The target is a rhodanese-related sulfurtransferase from Bacteroidota.

Target sequence: MKKIITIFLLSFSAGTALHAQQMYVQTHSDKIAVTPAIEKKLLNDIAQGKAYLVDVRTPEEYNLKHLKYAANINIKSADFADQVKKLDKNKQVYLYCHSGNRSGRAADSLQTLGYHLSYNIGALDSLTKAGFPVQ

Starting minibinder: SYKEYLQSIYGSSYEDEDEASDFVALMRKYAQQGSEQALQQAEELLKKIEAKDPEFAQKAKNFMDYVKKNAGSEEFLKEVKKNQ

Structure prediction before any mutation:
């Protein structure tokens, strides 16, 4: 079964059709809005190695700027699934990208791979504004 | 420099992130492997980008021209590897 829903092309008005292919709707996974209340715990867990922070952008994007402690696992890589399978299924996986779209695709893929503690936490710039350290 | 061109591309507001990252990946493949097929695919993608956003297309074209000018240089290849 396809993981990517193509309904964007069929349901949009003419004004929004230009962007329909860029949008992905998560179907199998959770999206977490990182609030101040949960940010401290997320950062502590990530810093201690109790949870994974994963940047699903390209290596070029990652090397220019990324969140501290983030590993790069490019959603567009042919070996994405193989890299993900090295992660401990019992640990939480927090996924981000540039806009939250690629990380939504990644979160659904991880759920299909049995990583049920995987969460889309959205966009790099939003997380930076929330106080995540950058390097 | 190569890094400055990457900053120009990824610092833009171009809405199709997949096209931007695909374009950079095609240019990297050309730079590292001399793949004329990758360059042709990048040129085709650039036409598609130009139809959507001519301002971003100019940034992408400037990057393509830079890579084409410097292709074959060992110093340039080291810079490409450092920033991938």
């Amino acid at each position: 079964m396809k993981k990517i829903i193509t309904i964007f092309l069929l349901s949009f008005s003419a004004g929004t059709a230009l962007h329909a292919q860029q949008m992905y709707v998560q179907t199998h996974s959770d999206k977490i809005a990182v609030t101040p209340a949960i940010e401290k715990k997320l950062l502590n867990d990530i810093a201690q190695g109790k949870a994974y922070l994963v940047d699903v952008r390209t290596p070029e994007e990652y090397n220019l700027k990324h969140l501290k402690y983030a590993a790069n696992i490019n959603i567009k890589s042919a070996d994405f699934a193989d890299q993900v399978k090295k992660l401990d299924k019992n640990k939480q996986v927090y996924l981000y990208c540039h806009s939250g779209n690629r990380s939504g695709r990644a979160a659904d893929s991880l759920q299909t791979l049995g990583y049920h503690l995987s969460y889309n936490i959205g966009a790099l710039d939003s997380l930076t504004k929330a106080g995540f350290p950058v390097q | 420099s190569y890094k400055e061109y990457l900053q120009s591309i990824y610092g833009s507001s171009y809405e199709d992130e997949d096209e931007a990252s695909d374009f950079v990946a095609l240019m990297r493949k050309y730079a590292q492997q001399g793949s004329e097929q990758a360059l042709q695919q990048a040129e085709e993608l650039l036409k598609k980008i130009e139809a959507k956003d001519p301002e971003f297309a100019q940034k992408a074209k400037n990057f393509m021209d830079y890579v084409k000018k410097n292709a074959g240089s060992e110093e340039f290849l080291k810079e490409v590897k450092k920033n991938q």

Nothing was measured in the lab: every structure and every outcome described here was computed.

The first step, A60I, was predicted to bind less tightly than the starting design. The binder's A60, in helix 4, had no consistent contact with the target, yet with isoleucine there the complex could not be placed reliably. The bulkier side chain may have disturbed the binder's own fold.

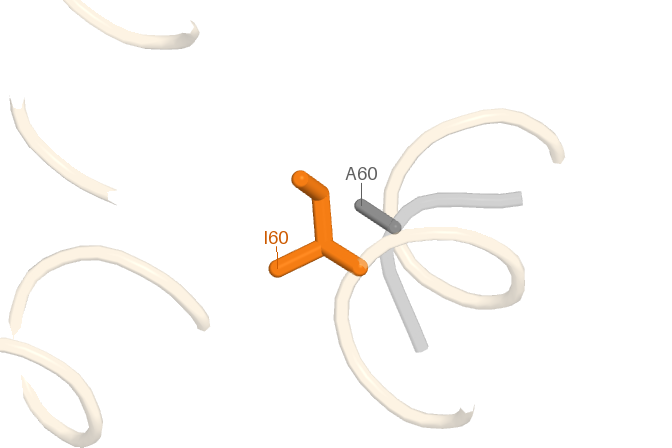
A60I, with no target residue near enough to draw; close-ups show the old side chain in gray, the new one in orange and target residues in blue. The close-ups each come from a single predicted structure, whose polar contacts are dashed; some don't hold up in repeat predictions, and the text doesn't count them.

The model suggested that Q84Y left affinity far higher than before. At the binder's C-terminus, glutamine had made a backbone hydrogen bond to the target's N63, whereas tyrosine lay against P59 and E60. Aromatic rings pack well on proline, which probably explained the gain. This variant became the parent, the design on which further mutations were made.

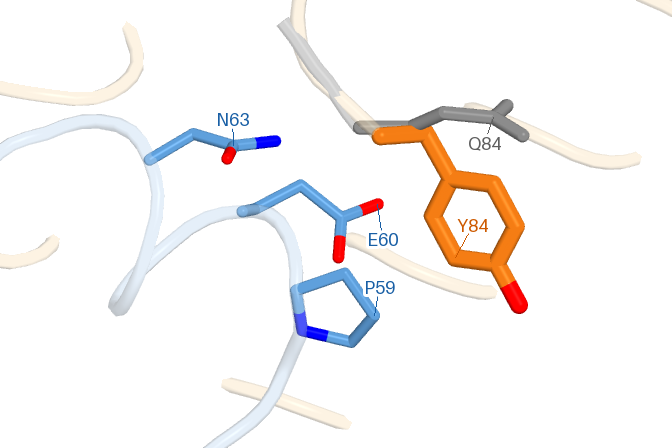
Q84Y beside target residues P59, E60 and N63.

With D18E, predicted affinity was neither raised nor lowered. Both acids, in binder helix 2, formed salt bridges with the target's K76 and R105. Glutamate added packing on K76 and R102 and a hydrogen bond to N101, but the hydrogen bonds to K76 from this position's backbone and from binder S21 disappeared. The trade seemed even, and aspartate stayed.

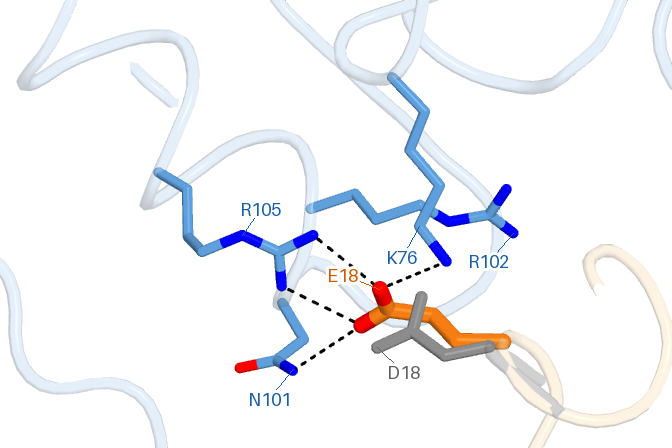
D18E with target residues K76, N101, R102 and R105.

For D22A, the prediction was much worse binding. Alanine gave up the salt bridge to the target's K76 and put nothing in its place, while binder D18 lost its backbone hydrogen bond to the same lysine. The D22 carboxylate apparently helped anchor helix 2.

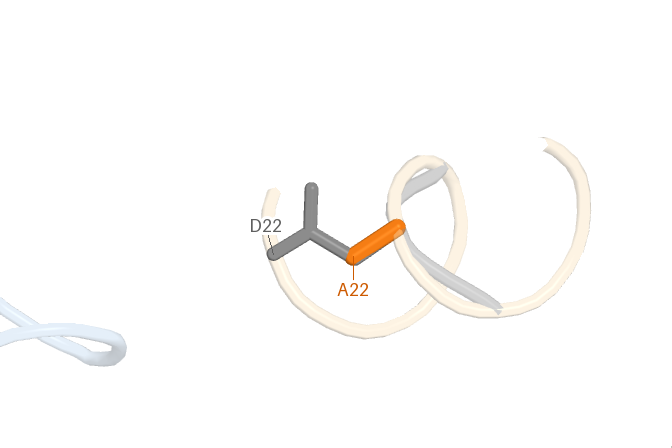
D22A, with no target residue within drawing distance.

The predicted effect of N83M was stronger binding. Asparagine, in binder helix 5, had only grazed the target's P59, E60 and N63. Methionine made a backbone hydrogen bond to N63 and packed against N63 and L64, perhaps seating the end of the helix better. It was carried forward.

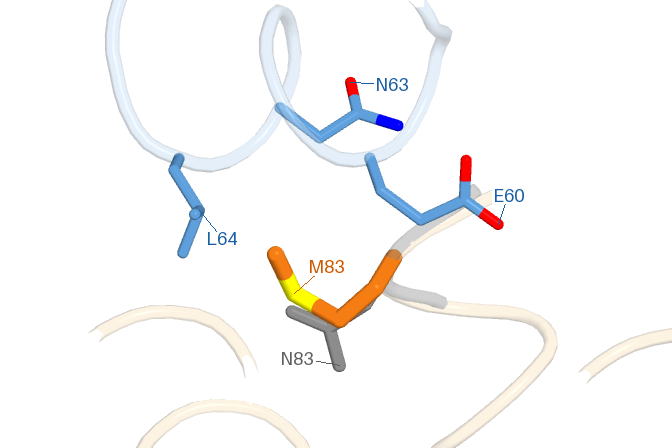
N83M near target residues E60, N63 and L64.

The K82S variant was expected to bind less tightly than the parent. Lysine had just brushed the target's N63, and serine made no lasting contact. Binder Y84 gained a hydrogen bond to E60, but binder L6 came off L64 and M83 stopped packing on N63, so the cost may have been indirect.

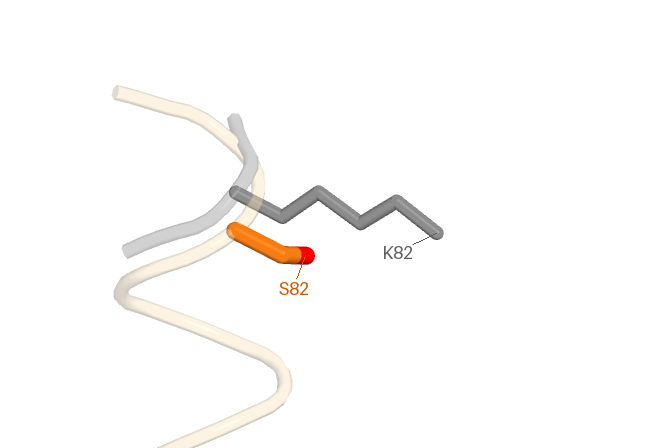
K82S, with no target residue close enough to show.

M83S left modelled affinity about where it was. Serine kept the backbone hydrogen bond to the target's N63 without methionine's packing, and binder R28 no longer packed on E60. This suggested that a large hydrophobic side chain was optional at 83, though the parent kept methionine.

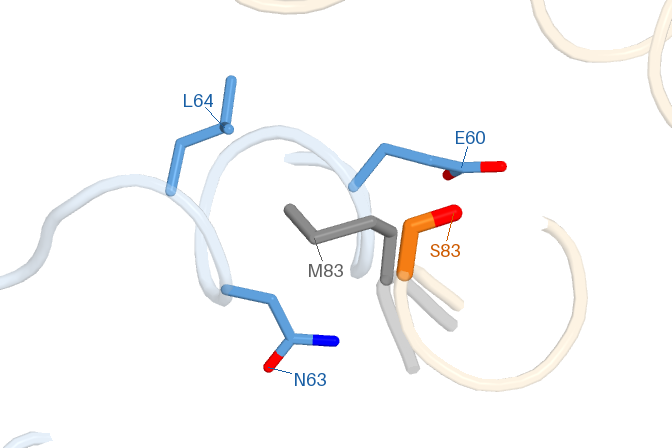
M83S alongside target residues E60, N63 and L64.

Relative to the parent, Y84W hardly moved the predicted affinity. Tryptophan rested on the target's P59 and E60, which tyrosine touched only lightly in this parent. One aromatic ring seemed as serviceable as another, and tyrosine remained.

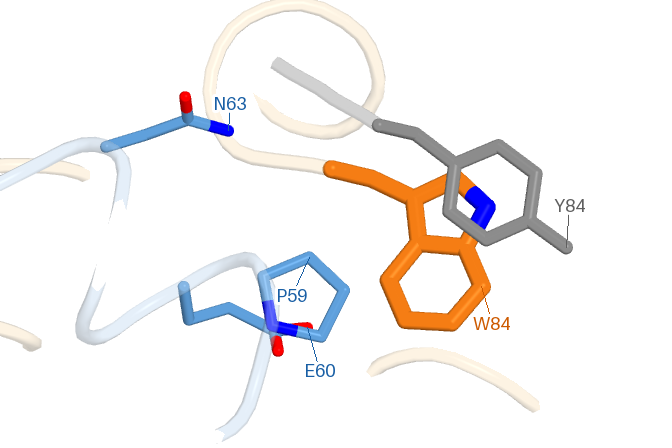
Y84W with target residues P59, E60 and N63.

For M83T, the computed result was worse binding. Threonine lost both the backbone hydrogen bond to the target's N63 and the packing on N63 and L64, leaving only glancing contacts. Since serine had been tolerated, the trouble was plausibly threonine's branched β-carbon, which sits awkwardly in a helix.

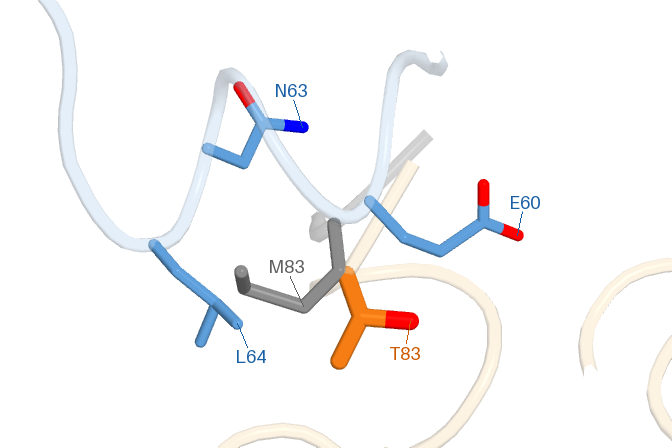
M83T next to target residues E60, N63 and L64.

The predicted effect of Q7L was much weaker binding. In binder helix 1, glutamine and leucine both packed on the target's L64. Elsewhere, binder Y84 gained a hydrogen bond to E60 and R28 lost its packing there. Leucine against leucine looked reasonable, and these contacts did not explain so large a drop.

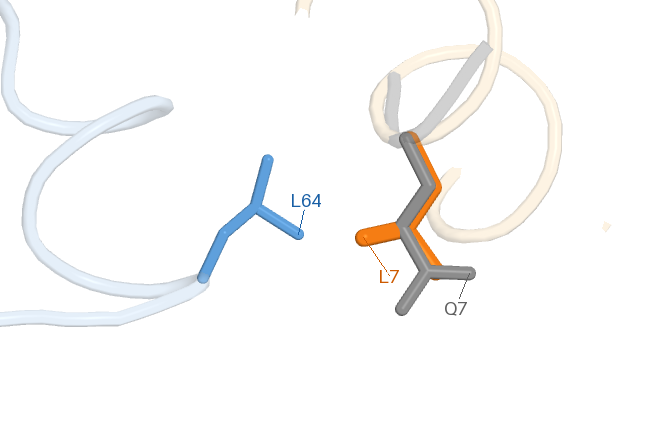
Q7L and the target's L64.

The M83I variant was expected to bind far less tightly than the parent. Isoleucine retained the backbone hydrogen bond to the target's N63 but not the packing on N63 and L64, and binder Y84 picked up a hydrogen bond to E60. Serine had shed that packing harmlessly, so β-branching was again the better suspect.

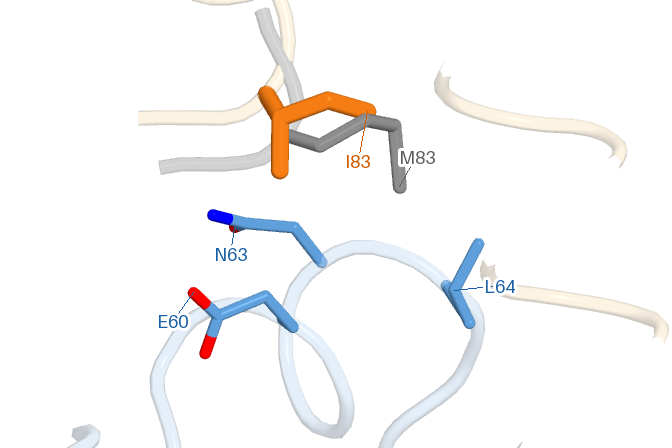
M83I with target residues E60, N63 and L64.

The model suggested that S21A raised affinity. Serine, in binder helix 2, had hydrogen-bonded to the target's K76, and alanine packed against that lysine instead. Binder D18 lost its backbone hydrogen bond to K76, and R28 its packing on E60. Alanine favors helices and suits a lysine's aliphatic stem, which may have outweighed those losses. This became the new parent.

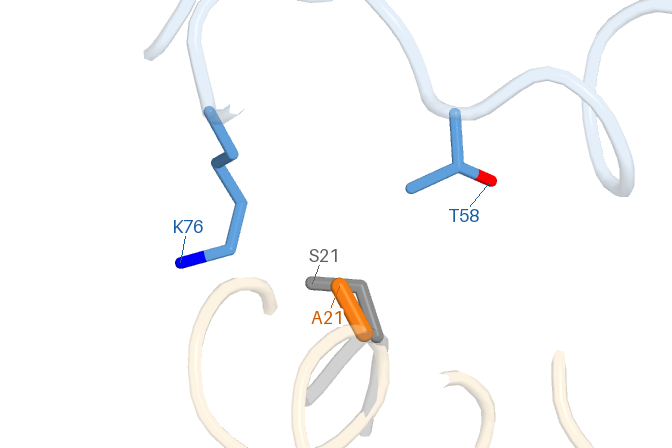
S21A beside target residues T58 and K76.

With R28E, predicted affinity fell sharply. The arginine, in binder helix 2, had formed a salt bridge with the target's E60, and with glutamate the model found no dependable binding arrangement. Repulsion between the two acids was the natural reading.

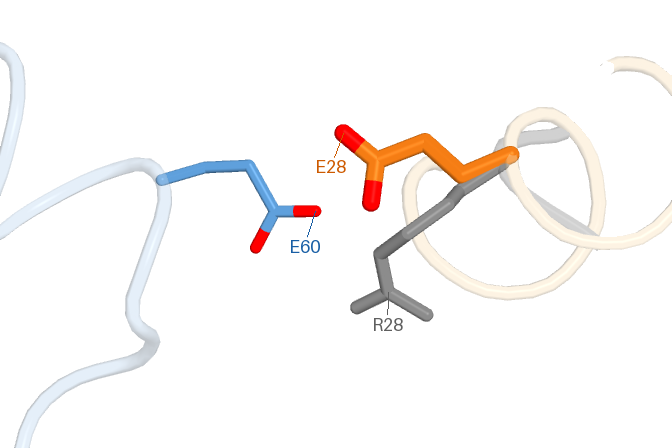
R28E overlaid on the parent's pose, with the target's E60.

For R28S, the prediction was worse binding. Serine scarcely reached the target's E60, and although binder Y84 now packed on and hydrogen-bonded to that glutamate, the salt bridge was gone. Removing the positive charge thus appeared costly, and reversing it costlier still.

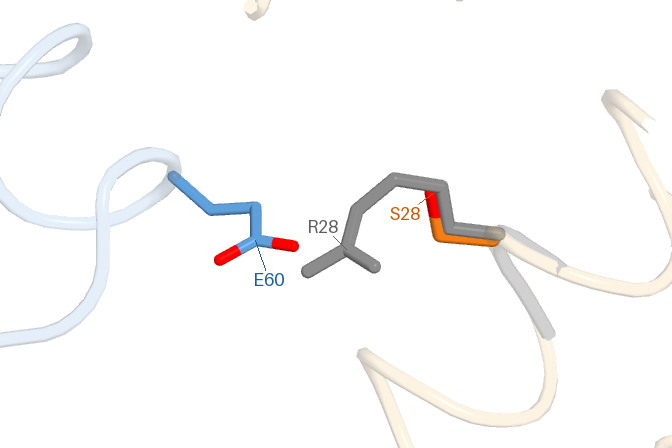
R28S and the target's E60.

The expected effect of L6Y was far weaker binding. Leucine, in binder helix 1, had packed on the target's E60 and L64, while the tyrosine variant gave no trustworthy complex. The ring was probably too large for that space, in contrast to the one at the chain's end.

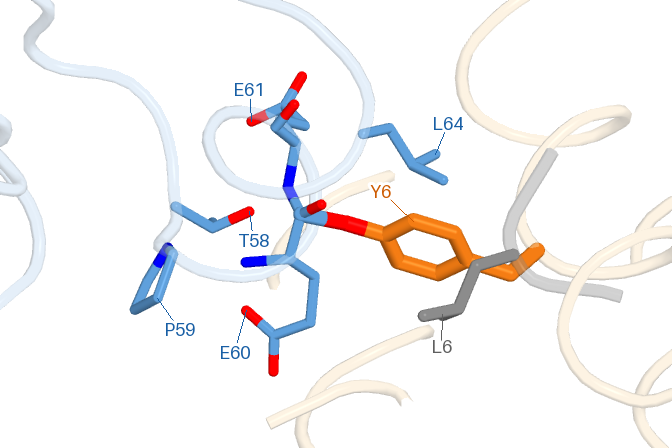
L6Y among target residues T58, P59, E60, E61 and L64.

M83I, now made on the parent carrying A21, was predicted to bind less tightly. This time isoleucine matched methionine's contacts with the target's N63 and L64, and binder R28 and Y84 gained packing on E60. However, binder L6 and Y10 both lost their packing on L64, as though the branched residue fitted at the expense of helix 1.

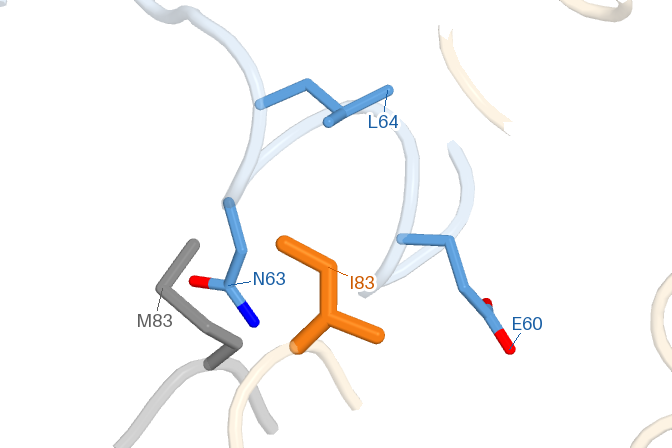
M83I in the A21 background, with target residues E60, N63 and L64.

D18W left modelled affinity lower than before. Tryptophan spread over the target's I75, K76, R102 and R105 but sacrificed the salt bridges to K76 and R105. Given that glutamate had been tolerated, this basic patch seemed to prefer a negative charge to broader packing.

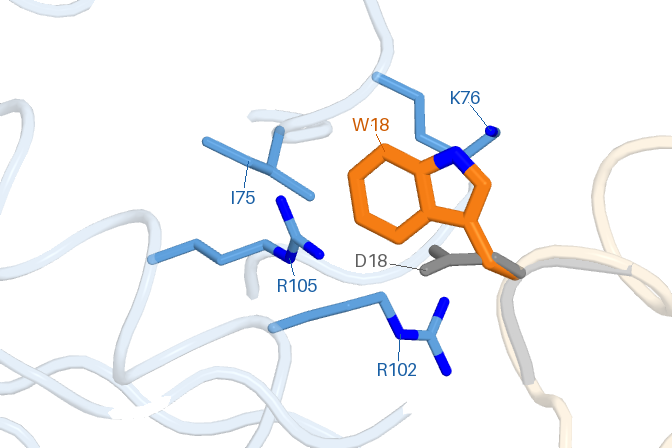
D18W with target residues I75, K76, R102 and R105.

With Y84F, predicted affinity was essentially unchanged. Phenylalanine packed on the target's P59 just as tyrosine had, implying that the ring mattered more than the hydroxyl. Tyrosine was retained.

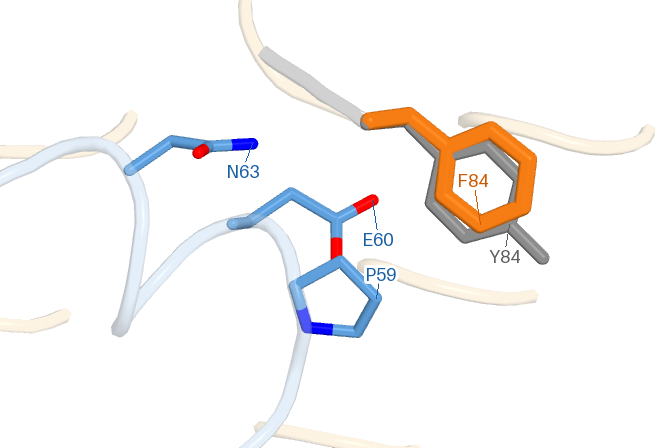
Y84F near target residues P59, E60 and N63.

The best design overall was Q84Y+N83M+S21A. It had a confidently modelled interface and was predicted to bind far better than the starting design.

Final sequence: SYKEYLQSIYGSSYEDEDEAADFVALMRKYAQQGSEQALQQAEELLKKIEAKDPEFAQKAKNFMDYVKKNAGSEEFLKEVKKMY

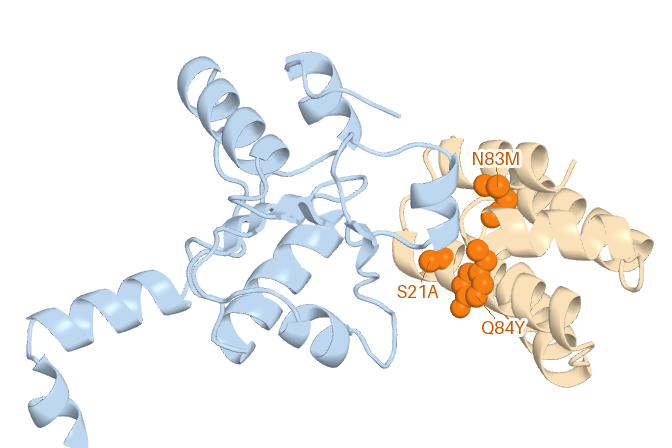
The whole final complex, with the target in pale blue, the binder in pale orange and the side chains that differ from the start as orange spheres.

For the target's basic patch, the predictions favored acids on binder helix 2: aspartate or glutamate at 18, facing K76 and R105, and aspartate at 22, facing K76. Between them, alanine at 21 was preferred to serine. Binder E17 also contacted H98, S99 and R102, but was never varied.

Along the target helix bearing P59, E60 and L64, the predictions favored a positive charge at binder position 28 to pair with E60, and an aromatic ring at 84 to cover P59, with tyrosine, phenylalanine and tryptophan doing about equally well. Position 83 did best with methionine or serine, both of which allowed a backbone hydrogen bond to N63. Binder L6 and Q7 were best left in place against L64, while K3, Y10 and V24 added packing whose importance went untested.

The changes that the predictions disfavored were removing the charge at binder positions 18, 22 or 28, above all reversing it at 28, and introducing a bulky ring at 6, leucine at 7 or a β-branched residue at 83. Even A60I and K82S, at positions with little or no target contact, carried a predicted cost.